Redesigning a minibinder against Schizosaccharomyces pombe protein C21.03c

The target, uncharacterized protein C21.03c, is represented by this sequence: MTEDAEKRRYWLMKAEGEPRYVKGINVAFTFEMLEEITEDGKMESWSGVRNYEARNMIRDEIKIGDYAFLYCSNCKFPHIKGVMRICSNSHPDDSAWNSNDPYYDPKSTPQNPRWYSVGVQSEYKLDRPVTLRELKMHKENQLKSMELLNRSRLSISRVKPEEWKFIHELSKQPEPEEIIKARLQEEEKVAKRKRKLNLSDGENKAKSPYSSISENDASLDIIKRSRIKDVRSQKDNAL

The starting binder has 64 residues: MAGRIRYQYKRLRKNAHKAYQEEFGPATEEEALRMMRQLRPVREALDAYERVVAQIDELERAAQ

The two are predicted to dock like this:
């Protein structure tokens, strides 16, 4: 038995929960995307961290075998979706060297890297998402010291073992009724807005509002807005 | 991050290919994407991802 096997650390790592385009690239990252990457036998390099304190955690503290919550931020209901596994040592973030990348930094070079990444893979989803609103209900008790609730500007934060366990326990209990009501109201607003825009009216309304607008929805939205019928087919061009 | 961008690019290509085939019948991915590039939103998205992926490929080759 190794020292590291008994000293697993826990983290929380924030990703954009809804599509946002920078230099034409969608910077959103969902647990479902990570699941597909992991199923292909690959890992995602957790890039784009541009805060020095968070960078230092990646470079100096995070280790292979650690677990991290994936926290979906910048959405109507920020939430913890599932658990990722750290599967690489820290390494320079090469997105900083790519001038076409949303996270390009011309001051970072291969000879003097400023930013760091770690590889992640999906481990499992929680039984249900646990929202920031629900976490805050426990701010005076079990989650009093939680960095997420006390250091809100950090995109990477530490999670104590007792906080980790407690959040898993929350996910196995019914979601608080007031949060369910708020989610259902938001779902209805979104459905009403889609009907006014003549988008997918009447489709499966069982889709969870905790699913950020999925990668499929974002690329499909581009295609739907493109008026595909205006394409001149090969048959039309043959004459 | 490289994985995410390659994944998103792959999904965009797949969805464009599928949409073309649903409208115009069977086609190769290359054929479908060539035709779908007539639509500015699709062309601009493909171009953005292709530029990033090309630089990722260069960086990975140089590191070998």
């Amino acid at each position: 038995m190794t020292e590291d096997a008994e000293k697993r650390r826990y983290w929380l790592m924030k990703a954009e929960g809804e599509p946002r385009y920078v230099k034409g690239i969608n910077v959103a990252f969902t647990f479902e995307m990570l699941e597909e990457i992991t199923e292909d036998g690959k890992m995602e390099s957790w890039s784009g961290v541009r805060n020095y304190e968070a960078r230092n955690m990646i470079r100096d503290e995070i280790k292979i075998g650690d677990y991290a919550f994936l926290y979906c931020s910048n959405c109507k209901f920020p939430h913890i979706k599932g658990v990722m596994r750290i599967c690489s040592n820290s390494h320079p973030d090469d997105s900083a060297w790519n001038s076409n990348d949303p996270y390009y930094d011309p001051k970072s070079t291969p000879q003097n890297p400023r930013w760091y990444s770690v590889g992640v893979q999906s481990e499992y989803k929680l039984d249900r998402p646990v929202t920031l609103r629900e976490l805050k209900m426990h701010k005076e008790n079990q989650l009093k010291s939680m960095e997420l609730l006390n250091r809100s500007r950090l995109s990477i934060s530490r999670v104590k073992p007792e906080e980790w366990k407690f959040i898993h326990e929350l996910s196995k209990q019914p979601e608080p009724e007031e949060i369910i009501k708020a989610r259902l109201q938001e779902e209805e607003k979104v459905a009403k807005r889609k009907r006014k825009l003549n988008l997918s009216d009447g489709e499966n309304k069982a889709k969870s509002p905790y699913s950020s607008i999925s990668e499929n929805d974002a690329s499909l939205d581009i295609i739907k807005r493109s008026r595909i019928k205006d394409v001149r087919s090969q048959k039309d061009n043959a004459l | 991050m490289a994985g995410r961008i390659r994944y998103q690019y792959k999904r965009l290509r797949k969805n464009a290919h599928k949409a073309y085939q649903e409208e115009f019948g069977p086609a190769t991915e290359e054929e479908a994407l060539r035709m779908m590039r007539q639509l500015r939103p699709v062309r601009e998205a493909l171009d953005a991802y292709e530029r990033v992926v090309a630089q990722i490929d260069e960086l990975e080759r140089a590191a070998q």

At the site, the binder's first helix runs past target Met33, Glu36, Asp40 and Glu44 toward Ser219. The middle of the binder meets the target around Ser226 and Ile228, and its third helix lies against target loops bearing Ile25, Asn26, Asn98 and Asn100. All complexes here are computer models, so every binding outcome is predicted rather than measured.

Each step makes one or more substitutions in the parent, the best binder so far.

Q: Suppose someone puts lysine in place of Leu39. Is that an upgrade for binding?

A: No, the prediction is more of a wash, and the parent stays. Leu39, in a binder loop, rests against target Ser226, Arg227, Ile228 and Val231. Lysine keeps only Ser226 and Ile228, but the hydrocarbon part of its side chain may be an adequate stand-in for leucine.

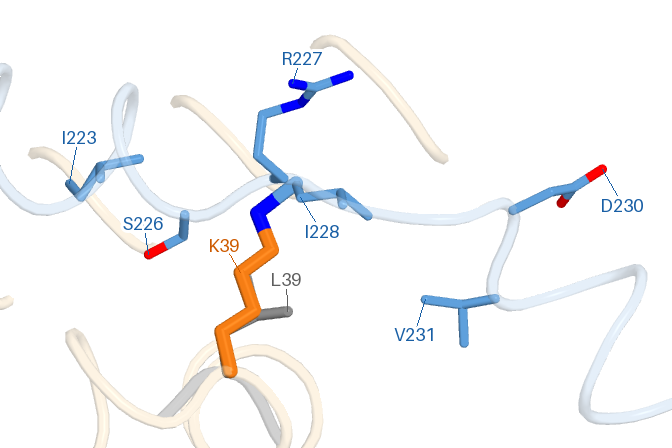
Lysine (orange) in place of binder Leu39 (gray), with target residues including Ser226, Arg227, Ile228 and Val231 in blue. These views use one predicted model apiece and draw its polar contacts as dashes; the text follows the consensus of the predictions, so the two can differ.

Q: Where does the variant with asparagine in place of Tyr49 land relative to the parent?

A: Below it, by prediction. Tyr49, on the binder's third helix, lies against target Ile25 and hydrogen bonds to the backbone of target Asn26. Asparagine may be too short to do both, though the variant cannot be placed reliably enough to tell.

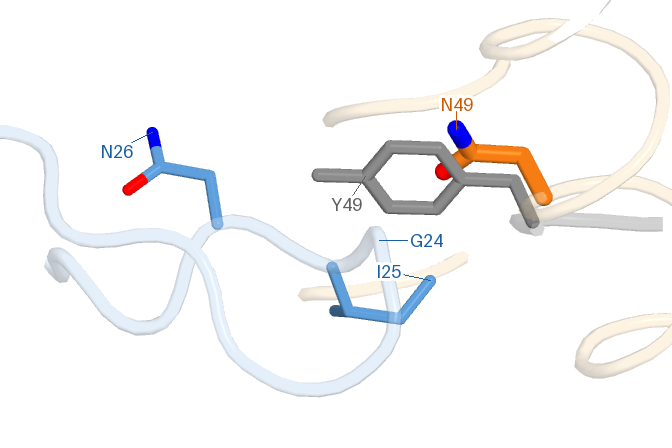
Asparagine in place of binder Tyr49, with target Gly24, Ile25 and Asn26.

Q: Would trading the parent for a variant with tryptophan in place of Tyr49 improve the binder?

A: No, a setback is predicted, again with no trustworthy model of the complex. Since a larger aromatic also falls short, the position may depend on tyrosine's particular shape and hydroxyl group. Tyr49 stays.

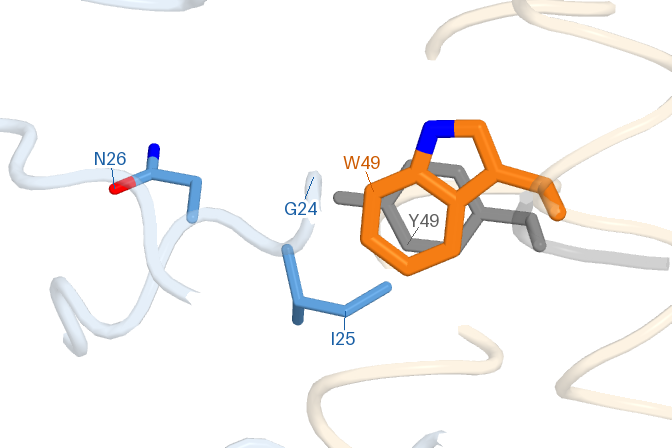
Tryptophan in place of binder Tyr49, with target Gly24, Ile25 and Asn26.

Q: With leucine in place of Val52, does the binder hold the target more or less avidly?

A: Apparently neither; predicted binding looks unchanged, and valine stays. From the third helix, Val52 touches target Ile25 and Asn100, while its backbone hydrogen bonds to target Asn98. Leucine is chemically similar, but its contacts here are uncertain.

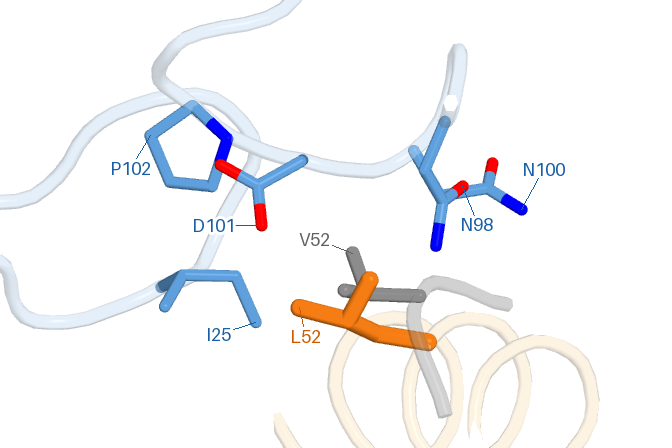
Leucine in place of binder Val52, with target Ile25, Asn98 and Asn100.

Q: Which way does affinity shift with tyrosine in place of Met1, valine in place of Met36, methionine in place of Tyr49 and serine in place of Val52?

A: Downward; computed affinity drops. In the parent, Met1 meets target Glu44, Ser45, Ser47 and Asp101, and Met36 touches target Ile228. Losing Tyr49 is a plausible cause, but four simultaneous substitutions and no dependable structure leave the matter open.

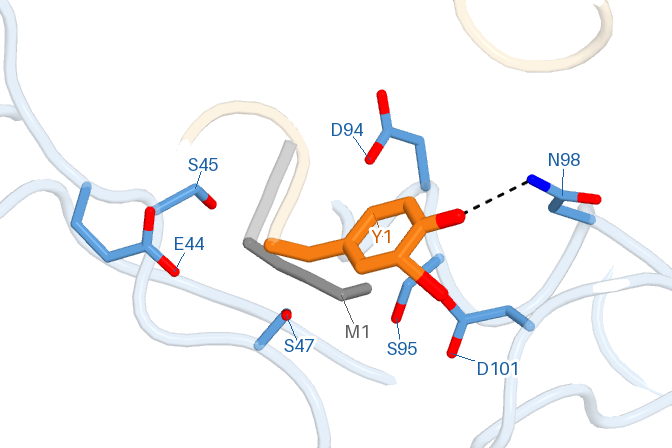
Tyrosine in place of binder Met1, with target Glu44, Ser45, Ser47 and Asp101.

Q: Suppose someone puts arginine in place of Tyr7 and tyrosine in place of Phe24. Is that an upgrade?

A: Yes, a predicted upgrade, and this becomes the parent. Both sit on the first helix. Position 7 trades target Met33 and Glu36 for Ile37 and a salt bridge to Asp40, although it nears the target's positively charged Lys42. Tyr24 keeps target Val231, loses Ser233 and adds a hydrogen bond to the backbone of Ile228. Either substitution could account for the gain.

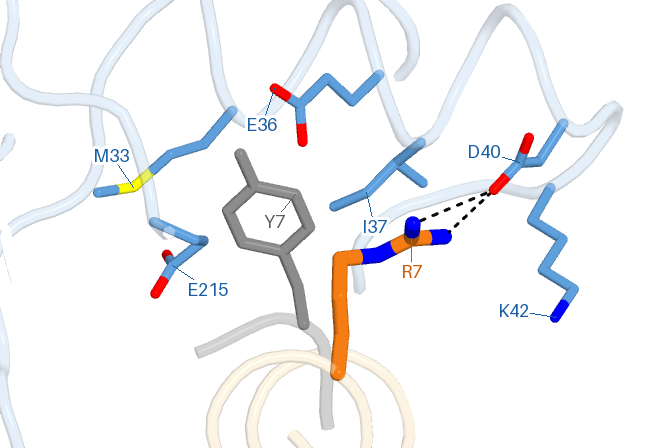
Arginine in place of binder Tyr7, with target Met33, Glu36, Ile37, Asp40 and Lys42.

Q: Where does aspartate in place of Asn15 leave the design relative to the parent?

A: On par in the prediction, so the parent stays. This first-helix position loses its hydrogen bond to target Asn216 but still bonds to target Ser219 and touches Leu220. The similar size of the two side chains may explain the tolerance.

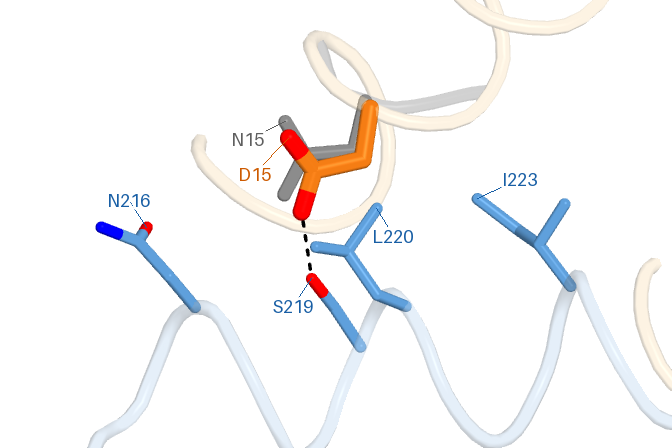
Aspartate in place of binder Asn15, with target Asn216, Ser219 and Leu220.

Q: Would a variant with alanine in place of Gly3, tyrosine in place of Arg7, aspartate in place of Asn15 and phenylalanine in place of Met35 improve on the parent?

A: Yes, an improvement is predicted, and all four carry forward. Where glycine has no lasting contact, Ala3 touches target Ile37 and bonds through its backbone to target Glu44. Tyr7 gives up the salt bridge but spreads across target Met33, Glu36, Ile37 and Asp40, hydrogen bonding to the last. Asp15 holds target Ser219, and Phe35, on the second helix, reaches target Lys235 as well as Val231. Binder Tyr24 meanwhile loses its hydrogen bond.

Fuller packing and alanine's preference for helices may both help, but no single substitution can take the credit.

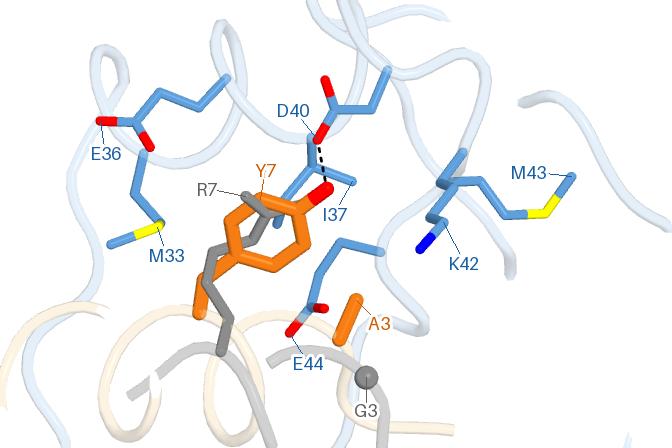
Tyrosine in place of binder Arg7 and alanine in place of Gly3, with target Met33, Glu36, Ile37, Asp40 and Glu44.

Q: With phenylalanine in place of Tyr24 and tyrosine in place of Pro41, is binding more or less avid?

A: Less avid, the models suggest. Phe24 keeps target Ile228 and adds Arg232 and Lys235. Pro41, early in the third helix, sits against target Arg225 and Ser226, whereas tyrosine keeps only Arg225. Proline's compact, rigid ring may fit better there, though this step cannot separate the two substitutions.

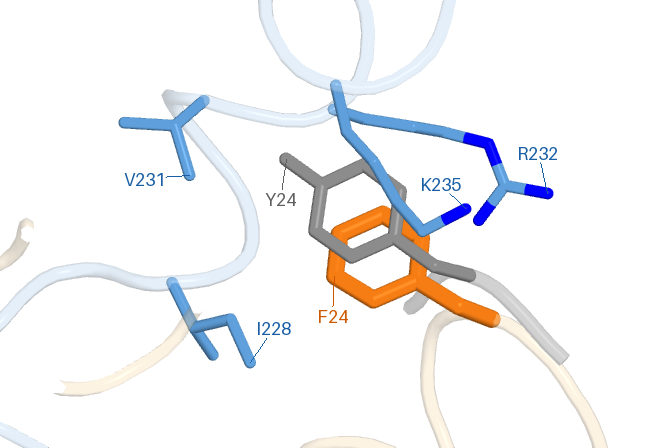
Phenylalanine in place of binder Tyr24, with target Ile228, Arg232 and Lys235.

Q: In which direction do valine in place of Ile5 and threonine in place of Pro41 move affinity?

A: Downward; affinity is expected to drop. On the first helix, the shorter Val5 loses isoleucine's contact with target Ile25. Thr41 keeps proline's partners and adds hydrogen bonds to the target backbone at Ile222 and Ser226. Lost packing at position 5 or lost rigidity at 41 may outweigh those bonds.

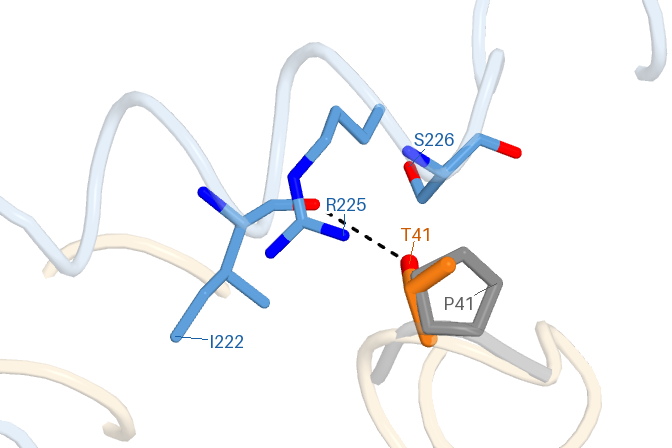
Threonine in place of binder Pro41, with target Ile222, Arg225 and Ser226.

Q: Suppose someone puts serine in place of Ala2, asparagine in place of Asp15, phenylalanine in place of Leu39 and glutamate in place of Arg51. Is that an upgrade?

A: No, a slight predicted downgrade. Ser2 gains a hydrogen bond to target Glu44, and Asn15 gains one to target Asp217. Phe39 exchanges target Ile228 for Gln234, while Glu51 still touches target Asn100. Elsewhere, hydrogen bonds from binder Arg4 to target Ser47 and from binder Tyr7 to target Asp40 disappear. These mixed changes point to no single cause.

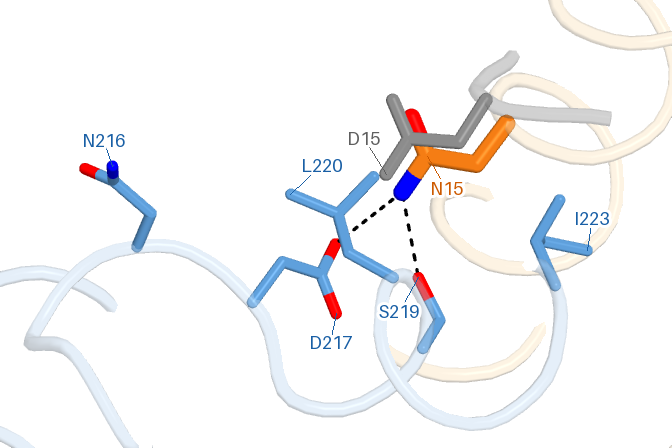
Asparagine in place of binder Asp15, with target Asp217, Ser219 and Leu220.

Q: Where does the variant with serine in place of Ala48 land relative to the parent?

A: Slightly above it, by prediction, and it becomes the parent. Both side chains touch target Gly24 from the third helix. A small polar group may suit the edge of that target loop, but no new hydrogen bond to the target appears, and the contacts do not explain the gain.

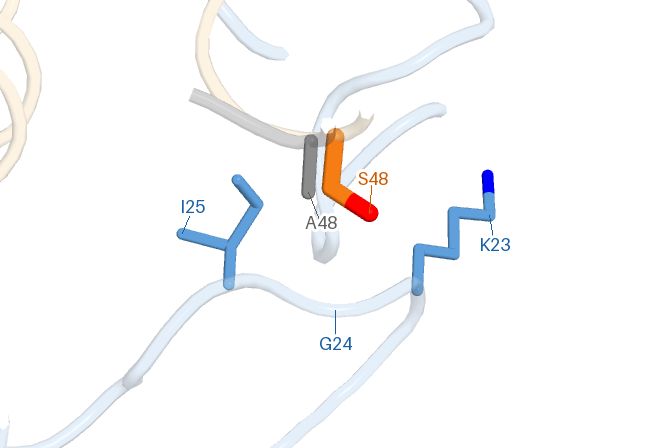
Serine in place of binder Ala48, with target Lys23, Gly24 and Ile25.

Q: Would asparagine in place of Met1, valine in place of Asp15, proline in place of Ala19 and tyrosine in place of Val52 improve the binder?

A: No, the prediction is a setback. Asn1 hydrogen bonds to target Glu44, Ser45 and Ser47, Tyr52 bonds to target Asp101, and Val15 and Pro19 touch target Ile223. However, valine loses the hydrogen bond to target Ser219, and proline, lacking a backbone amide hydrogen, may distort the first helix. Either could offset the added contacts.

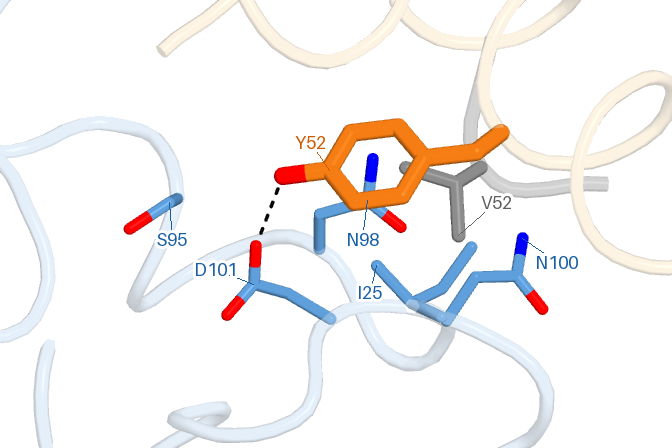
Tyrosine in place of binder Val52, with target Ile25, Asn98, Asn100 and Asp101.

Q: With only phenylalanine in place of Tyr24, does the binder hold on more or less avidly?

A: Apparently neither; modelled binding looks unchanged, and tyrosine stays. The ring again keeps target Ile228 and adds Arg232 and Lys235, so the hydroxyl seems dispensable in this parent. That makes binder Tyr41 the likelier cause of the earlier paired loss.

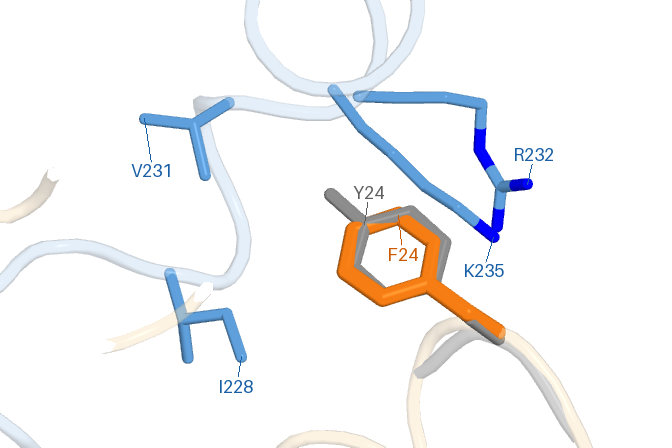
Phenylalanine in place of binder Tyr24, with target Ile228, Val231, Arg232 and Lys235.

Q: Which way does leucine in place of Val52 shift affinity in the present parent?

A: Neither way; predicted affinity is about the same, and valine stays. Leucine extends the packing from target Ile25 and Asn100 to Asn98 and Asp101, but loses the backbone hydrogen bond to Asn98. The changes may roughly cancel.

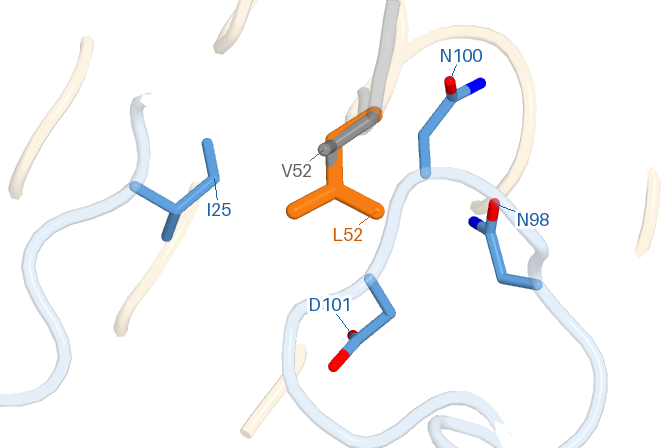
Leucine in place of binder Val52, with target Ile25, Asn98, Asn100 and Asp101.

Q: Suppose someone puts alanine in place of Val52. Is that an upgrade for binding?

A: No, the models call it a wash, and the parent stays. Alanine keeps the backbone bond to target Asn98 but no longer reaches target Ile25 or Asn100. With both leucine and alanine tolerated, side-chain packing here probably contributes little.

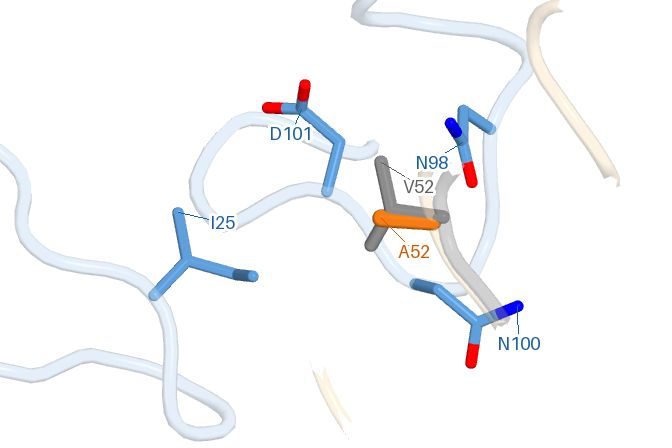
Alanine in place of binder Val52, with target Ile25, Asn98, Asn100 and Asp101.

The best design overall is the one that introduces Ser48: MAARIRYQYKRLRKDAHKAYQEEYGPATEEEALRFMRQLRPVREALDSYERVVAQIDELERAAQ

It differs from the start at Ala3, Asp15, Tyr24, Phe35 and Ser48. Its predicted binding is far better than the starting binder's, with moderate confidence in the modelled interface.

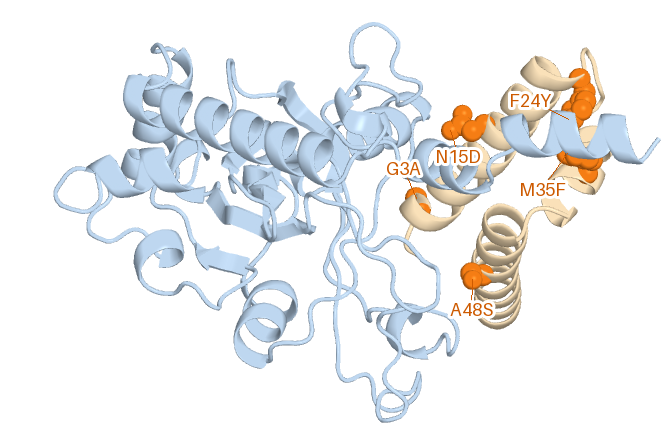
The final complex, with the target pale blue, the binder pale orange and side chains that differ from the start as orange spheres.

Along the binder's first helix, the predictions favor a combination of small Ala3 beside target Ile37, aromatic Tyr7 across the target helix from Met33 to Asp40, and a short hydrogen-bonding residue at 15 facing target Ser219. Binder Arg4 and Arg11 form salt bridges with target Glu44 and Glu36, though neither is tested by substitution. Near target Ile228, either tyrosine or phenylalanine serves at binder position 24.

On the third helix, the clearest preference is for Tyr49 against target Ile25 and Asn26. Serine has a slight edge at binder position 48, and 52 accepts alanine, valine or leucine. The predictions argue against replacing Tyr49 and, less firmly because those substitutions come in groups, against shortening Ile5, replacing Pro41 or putting proline within the first helix, even when the variant gains hydrogen bonds.